Tuning a minibinder against a MerR family regulator

The target is a MerR family transcriptional regulator from unclassified Nocardioides, possibly just one domain of it.

Target sequence: MKIGEVAERTGVAARLIRYYEQQGLVTADRADNGYRSYTEAHVDRVERAAGLIQAGIPTRLVKVLLEAEDACAREEATCPDEVSHLLATELDGLDQRITCLTRSRDTIRRYLAQTRSQASGTA

Starting minibinder: QLLRIIITLRESIQTLKREKQQIRLRIIVLEMEAEEEEEEDEEDEEEEERNRRIIRFGRRQLRQIERLIRRLRALLSVVTRIYRRAAAQ

In silico complex, binder last:
């Protein structure tokens, strides 16, 4: 099928599908006439990539997660090692952000601290 | 390794959901207090302006929490699929 049909079925703009290909998230086949050709597997991969990216997952991690999911489907032995390493790094960053956001449950205390800094200049 | 990550993601989502609800409740209380001050016709512009800034800050925090929950749910979904496929081998 052509990129236009993939875009219609996935709800992903053709321009974004080409961007995903540039990033290595999807690889289109080439037909005998040199045009891009897509299969049902490509439609599924575009949908999976778009879902992760729209949720805010970095493209580099999306690529690794999709490759790991495919490797697990092929029963390759390296499937969990790469995922665990990159997820540990991502979770460290998320843990820091979660800590920062949960401290904001005292919104009034945080705001009062900011107001005090404005009144006194720096602190 | 993957199972521990799945558990951590679930716990993080629940923590963020609780924080989200607490911030919502604080905003509601501040909005109710602002309405009461308008009815009394008492001029306390500094407190009203301060409350509006707190509300804006709280709403910004809610948006950040909502975005993070979406990311964590997407991660949980894909990591769970990877774990299940690996366990079925």

Every structure and effect on binding here comes from computation, not experiment.

Problem: Would F57→W + G58→L, in the binder's second helix, likely compromise its hold on the target?

Solution: Unlikely; the predicted hold stays about the same. Neither original residue touches the target steadily. Now W57 lies against target S104 and I108, and L58 also reaches I108, but binder I54 and Q61 lose those same partners. The starting design remains the running best.

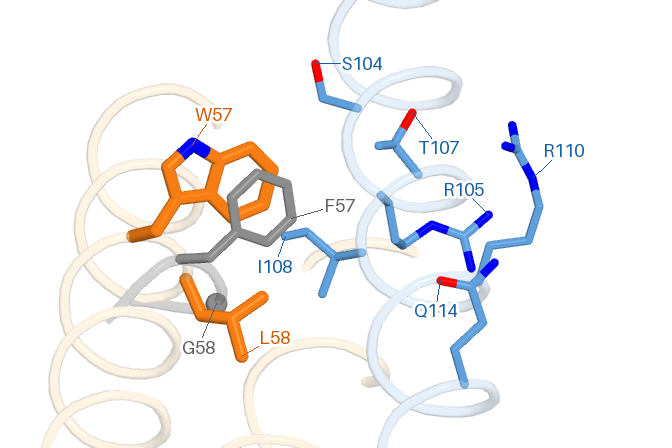
F57→W + G58→L near target S104 and I108, with old side chains gray, new ones orange and target residues blue. Dashes in these pictures mark polar contacts in a single prediction; some don't hold up in repeat predictions, and the text doesn't count them.

Problem: True or false: I54→M + I65→K + R85→N, all in the second helix, strengthens predicted binding.

Solution: False; predicted binding weakens, so the changes are dropped. Originally, I54 touches target I108 and Y111, I65 touches target L101, and R85 forms a salt bridge with target E69. The variant cannot be placed reliably, leaving the cause uncertain, though lysine seems a poor partner for a leucine.

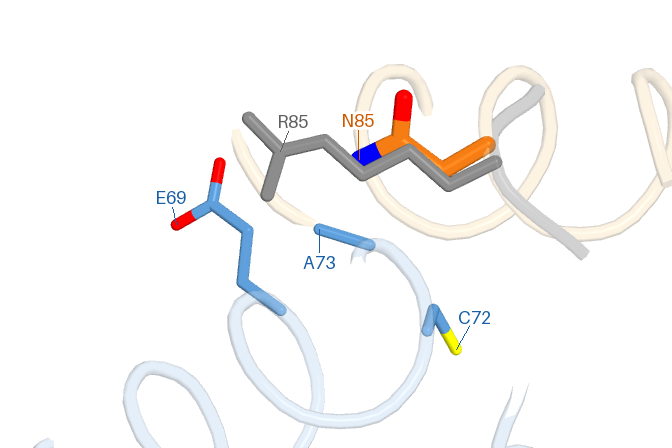
R85→N beside target E69, C72 and A73.

Problem: How would you characterise the impact of L9→R + L75→Y, one in each helix, on the modelled bound state?

Solution: It is strongly destabilised, with no trustworthy arrangement, and the pair is discarded. L9 normally rests on target L91, and L75 on target I57. A charge or a bulky ring may fit these oily contacts badly.

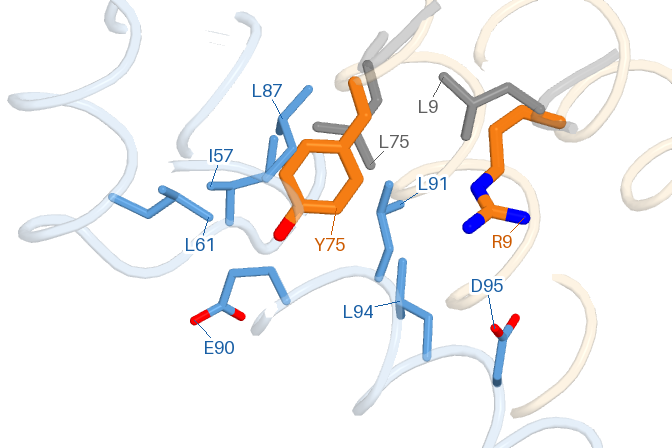
L9→R + L75→Y near target I57, L87 and L91.

Problem: Would V29→E, in the first helix, be considered affinity-maturing in the model?

Solution: No, predicted affinity stays flat. Valine has no steady partner, while glutamate forms a salt bridge with target R116. Meanwhile, binder R50 and I54 slip off target Y111 and I108, respectively, perhaps offsetting the gain. Valine stays.

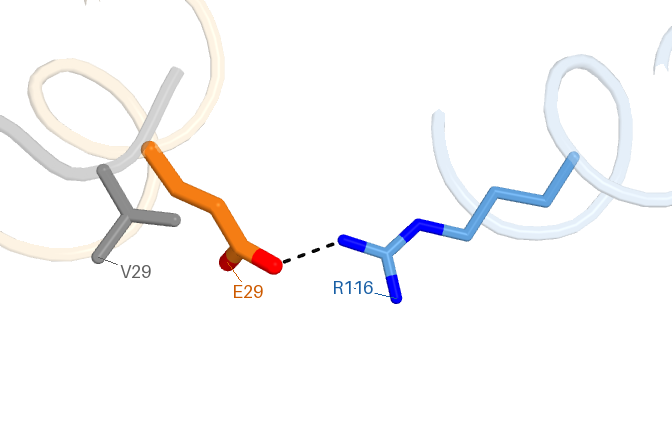
V29→E beside target R116.

Problem: Would I23→E in the first helix, with G58→N + R71→Q in the second, likely compromise the hold?

Solution: Unlikely; the predicted hold hardly shifts. Position 23 grazes target R105 either way, and N58 only brushes target I108. Q71 keeps arginine's hydrogen bond to the target G56 backbone but trades a salt bridge with target E90 for a hydrogen bond to target R97. Other contacts come and go, and nothing is kept.

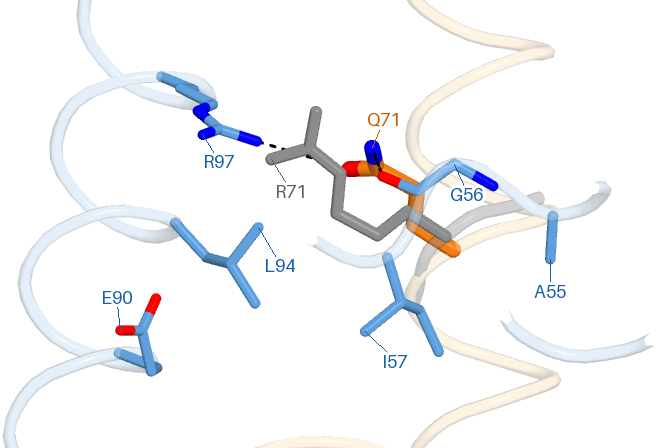
R71→Q near target G56, E90 and R97.

Problem: True or false: L75→K + R85→Q strengthens predicted binding.

Solution: False; predicted binding is much weaker, and the pair is rejected. Lysine brings charge to where leucine meets target I57, while glutamine cannot reproduce the salt bridge to target E69. Either could matter, as the model gives no dependable placement.

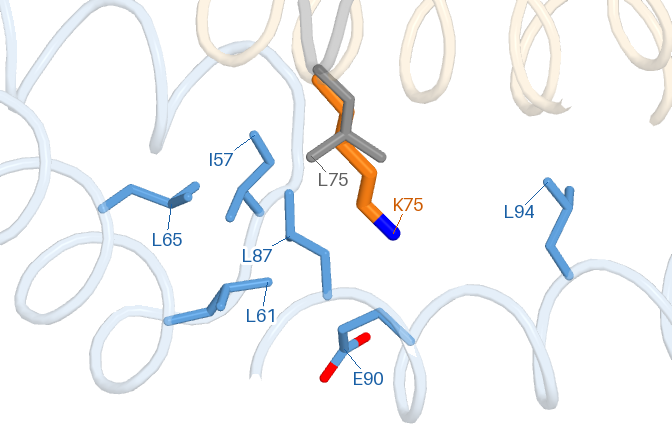
L75→K near target I57, L61 and L65.

Problem: What impact does Q22→R in the first helix, with L72→Y + R81→F in the second, have on the modelled bound state?

Solution: It is destabilised, its geometry is uncertain, and the running best stands. Q22 skims target R105, L72 touches target L94, and R81 pairs with target E69. Charge repulsion, crowding and a lost salt bridge are respectively plausible causes.

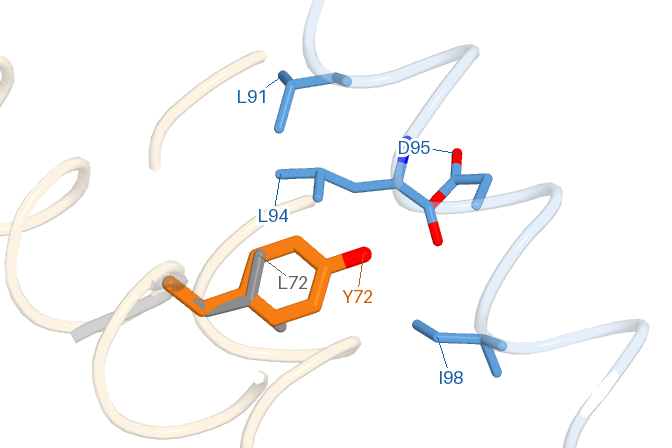
L72→Y near target L91, L94 and I98.

Problem: Would A74→M + L75→F, neighbours in the second helix, be expected to mature affinity?

Solution: No, predicted affinity erodes sharply, so neither stays. A74 sits just at the edge of target L52, A55 and I57, and L75 leans on that same I57. Both replacements are hydrophobic but larger, suggesting limited room, although no reliable structure confirms this.

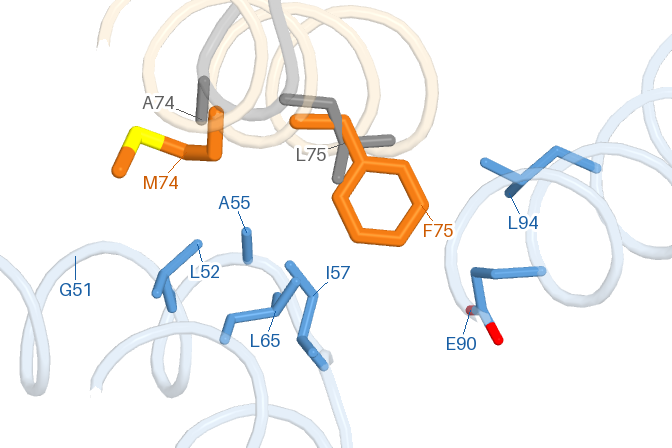
A74→M + L75→F near target L52, A55 and I57.

Problem: Would L75→S + V78→M likely compromise the hold?

Solution: Yes, the predicted hold suffers badly, with no convincing placement, and both are dropped. Serine offers little oily surface to target I57, and methionine lengthens the side chain facing target L52 and L65. Larger, smaller and charged replacements for L75 all accompany large losses, suggesting that leucine fits especially well, though it is never changed alone.

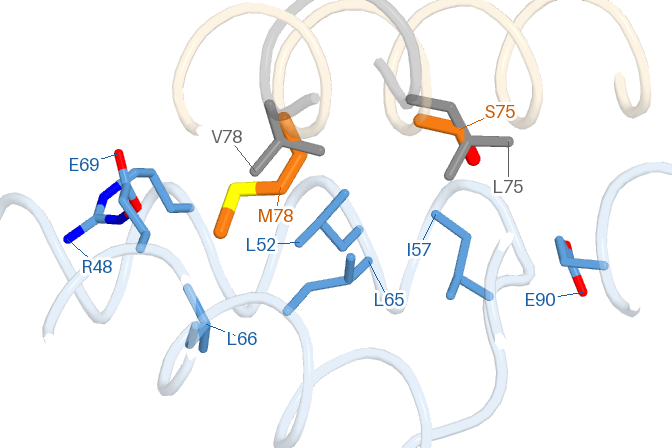
L75→S + V78→M near target L52, I57 and L65.

Problem: True or false: R53→A + Q64→E, in the second helix, strengthens predicted binding.

Solution: False; predicted binding is essentially unchanged. Position 53 has no steady partner either way. E64 retains glutamine's contact with target L101 and adds a salt bridge to target R97, which may barely repay the cost of shedding water. Neither change is kept.

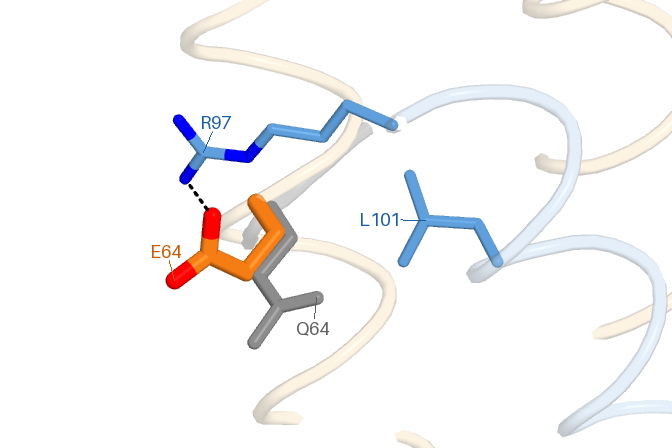
Q64→E beside target R97 and L101.

Problem: How does L68→F, in the second helix, affect the modelled bound state?

Solution: Its stability is about the same. The ring keeps leucine's contact with target L94 and extends to target R97 and L101. However, binder Q64 and R71 lose target L101 and L94, respectively, so contact seems merely redistributed. Leucine stays.

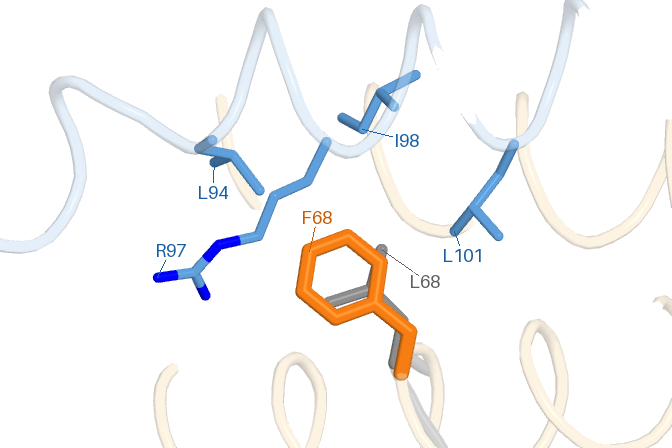
L68→F near target L94, R97 and L101.

Problem: Would R56→A + F57→Y + R85→L, all in the second helix, be expected to mature affinity?

Solution: Yes, predicted affinity improves, and all three enter the running best. Position 56 remains without a steady partner. Unlike phenylalanine, Y57 settles against target S104 and I108, hydrogen bonding to the serine, while binder I54 loses I108. L85 gives up the salt bridge and backbone hydrogen bond to target E69 and rests on target C72. No change can be credited alone, but that bridge appears dispensable.

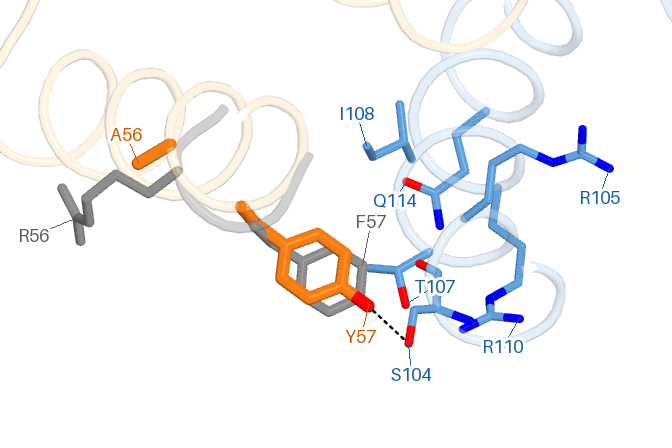
R56→A + F57→Y near target S104, T107 and I108.

Problem: Would R71→K likely compromise the hold?

Solution: Unlikely; the predicted hold tightens, and K71 joins the running best. Lysine loses the hydrogen bond to the target G56 backbone but still touches G56, keeps the salt bridge with target E90 and gains target I57. It also avoids arginine's close approach to positively charged target R97. Retaining the bridge with less repulsion may explain the gain, since the earlier Q71 variant loses the bridge and brings no improvement.

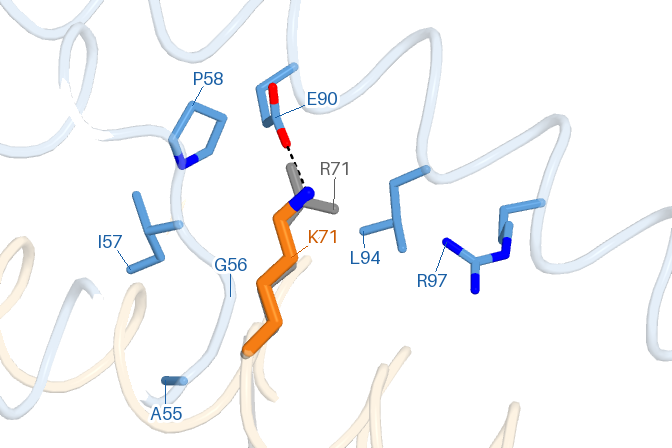
R71→K near target G56, I57, E90 and R97.

Problem: True or false: R50→S, early in the second helix, strengthens predicted binding.

Solution: False; predicted binding barely moves. Arginine lies against target Y111, which the short serine hardly reaches, while binder Y57 picks up target T107. The arginine contact seems minor, but R50 stays.

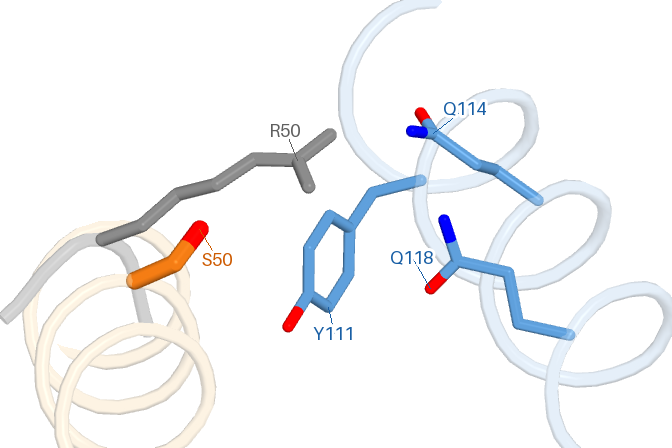
R50→S near target Y111 and Q114.

Problem: How would you characterise the impact of I54→Y + V78→I on the modelled bound state?

Solution: It is stabilised, and both changes enter the running best. Y54 meets target Y111 as isoleucine does, now with an aromatic ring. I78 keeps valine's contacts with target L52 and L65 and also reaches target L66. Either may fill its space better.

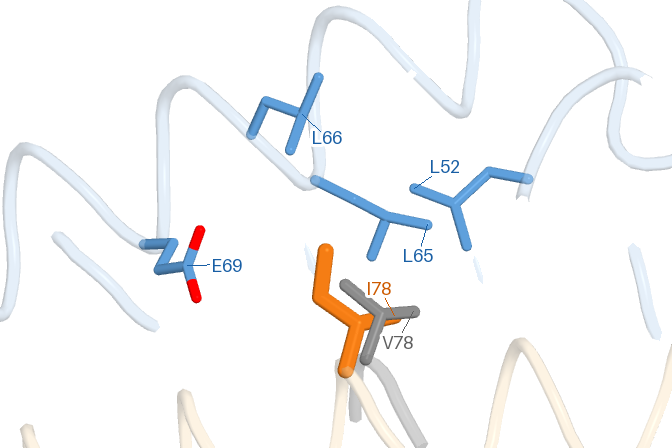
V78→I near target L52, L65 and L66.

Problem: Would E19→L + R26→Q, in the first helix, be expected to mature affinity?

Solution: Yes, predicted affinity rises, and both are kept. L19 sacrifices a hydrogen bond to target T102 and a salt bridge with target R105, instead lying against both and target L101. Q26 removes a positive charge near target R109, hydrogen bonds to the target R105 backbone and still touches target I108 and L112. Binder Q22 also gains a hydrogen bond to target R105. Better packing and reduced repulsion could both contribute.

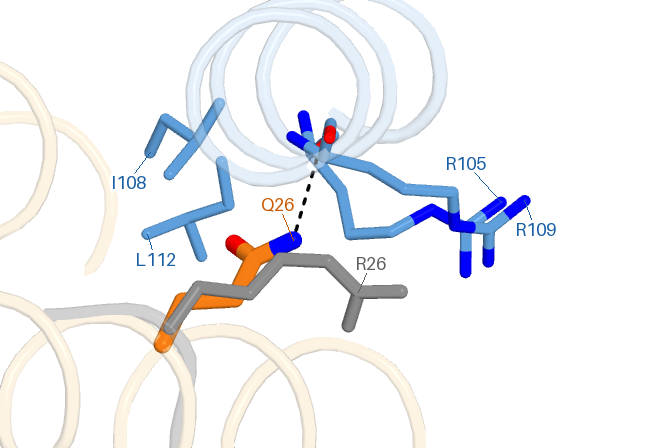
R26→Q near target R105, I108, R109 and L112.

The best design overall, predicted to bind far better than the start, carries E19→L + R26→Q + I54→Y + R56→A + F57→Y + R71→K + V78→I + R85→L.

Final minibinder: QLLRIIITLRESIQTLKRLKQQIRLQIIVLEMEAEEEEEEDEEDEEEEERNRRYIAYGRRQLRQIERLIRKLRALLSIVTRIYRLAAAQ

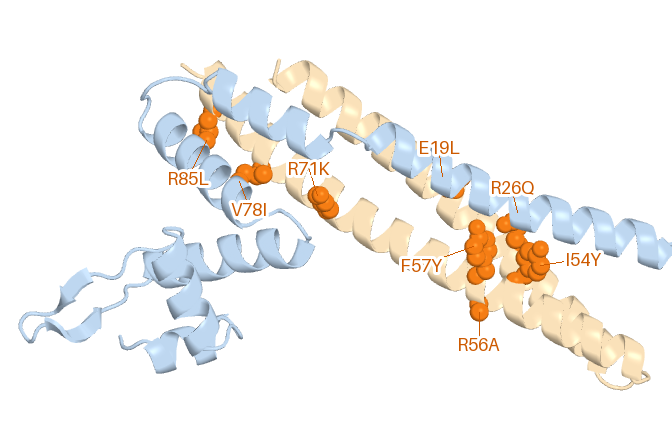
The final complex, with the target pale blue, the binder pale orange and changed side chains as orange spheres.

The predictions favor two helices presenting aliphatic side chains to the target's hydrophobic surface. Binder I5, L9, L16, L19, I65, L68, L72 and V79 cover the target's stripe from L87 to L101, while binder L75, I78 and I82 meet target I57, L52 and L65. Around this core, the favored design places binder tyrosines 54 and 57 by target Y111 and S104, and binder L85 on target C72.

Charge appears to need careful placement. The predictions favor lysine at binder 71 facing target E90 and neutral glutamine at binder 26 near target R109, and the final design retains binder R81 against target E69. Added salt bridges at binder 29 and 64 bring no computed gain. Avoid charge in the hydrophobic core, positive groups crowding the target's arginines and, above all, replacing binder L75 or enlarging it together with A74.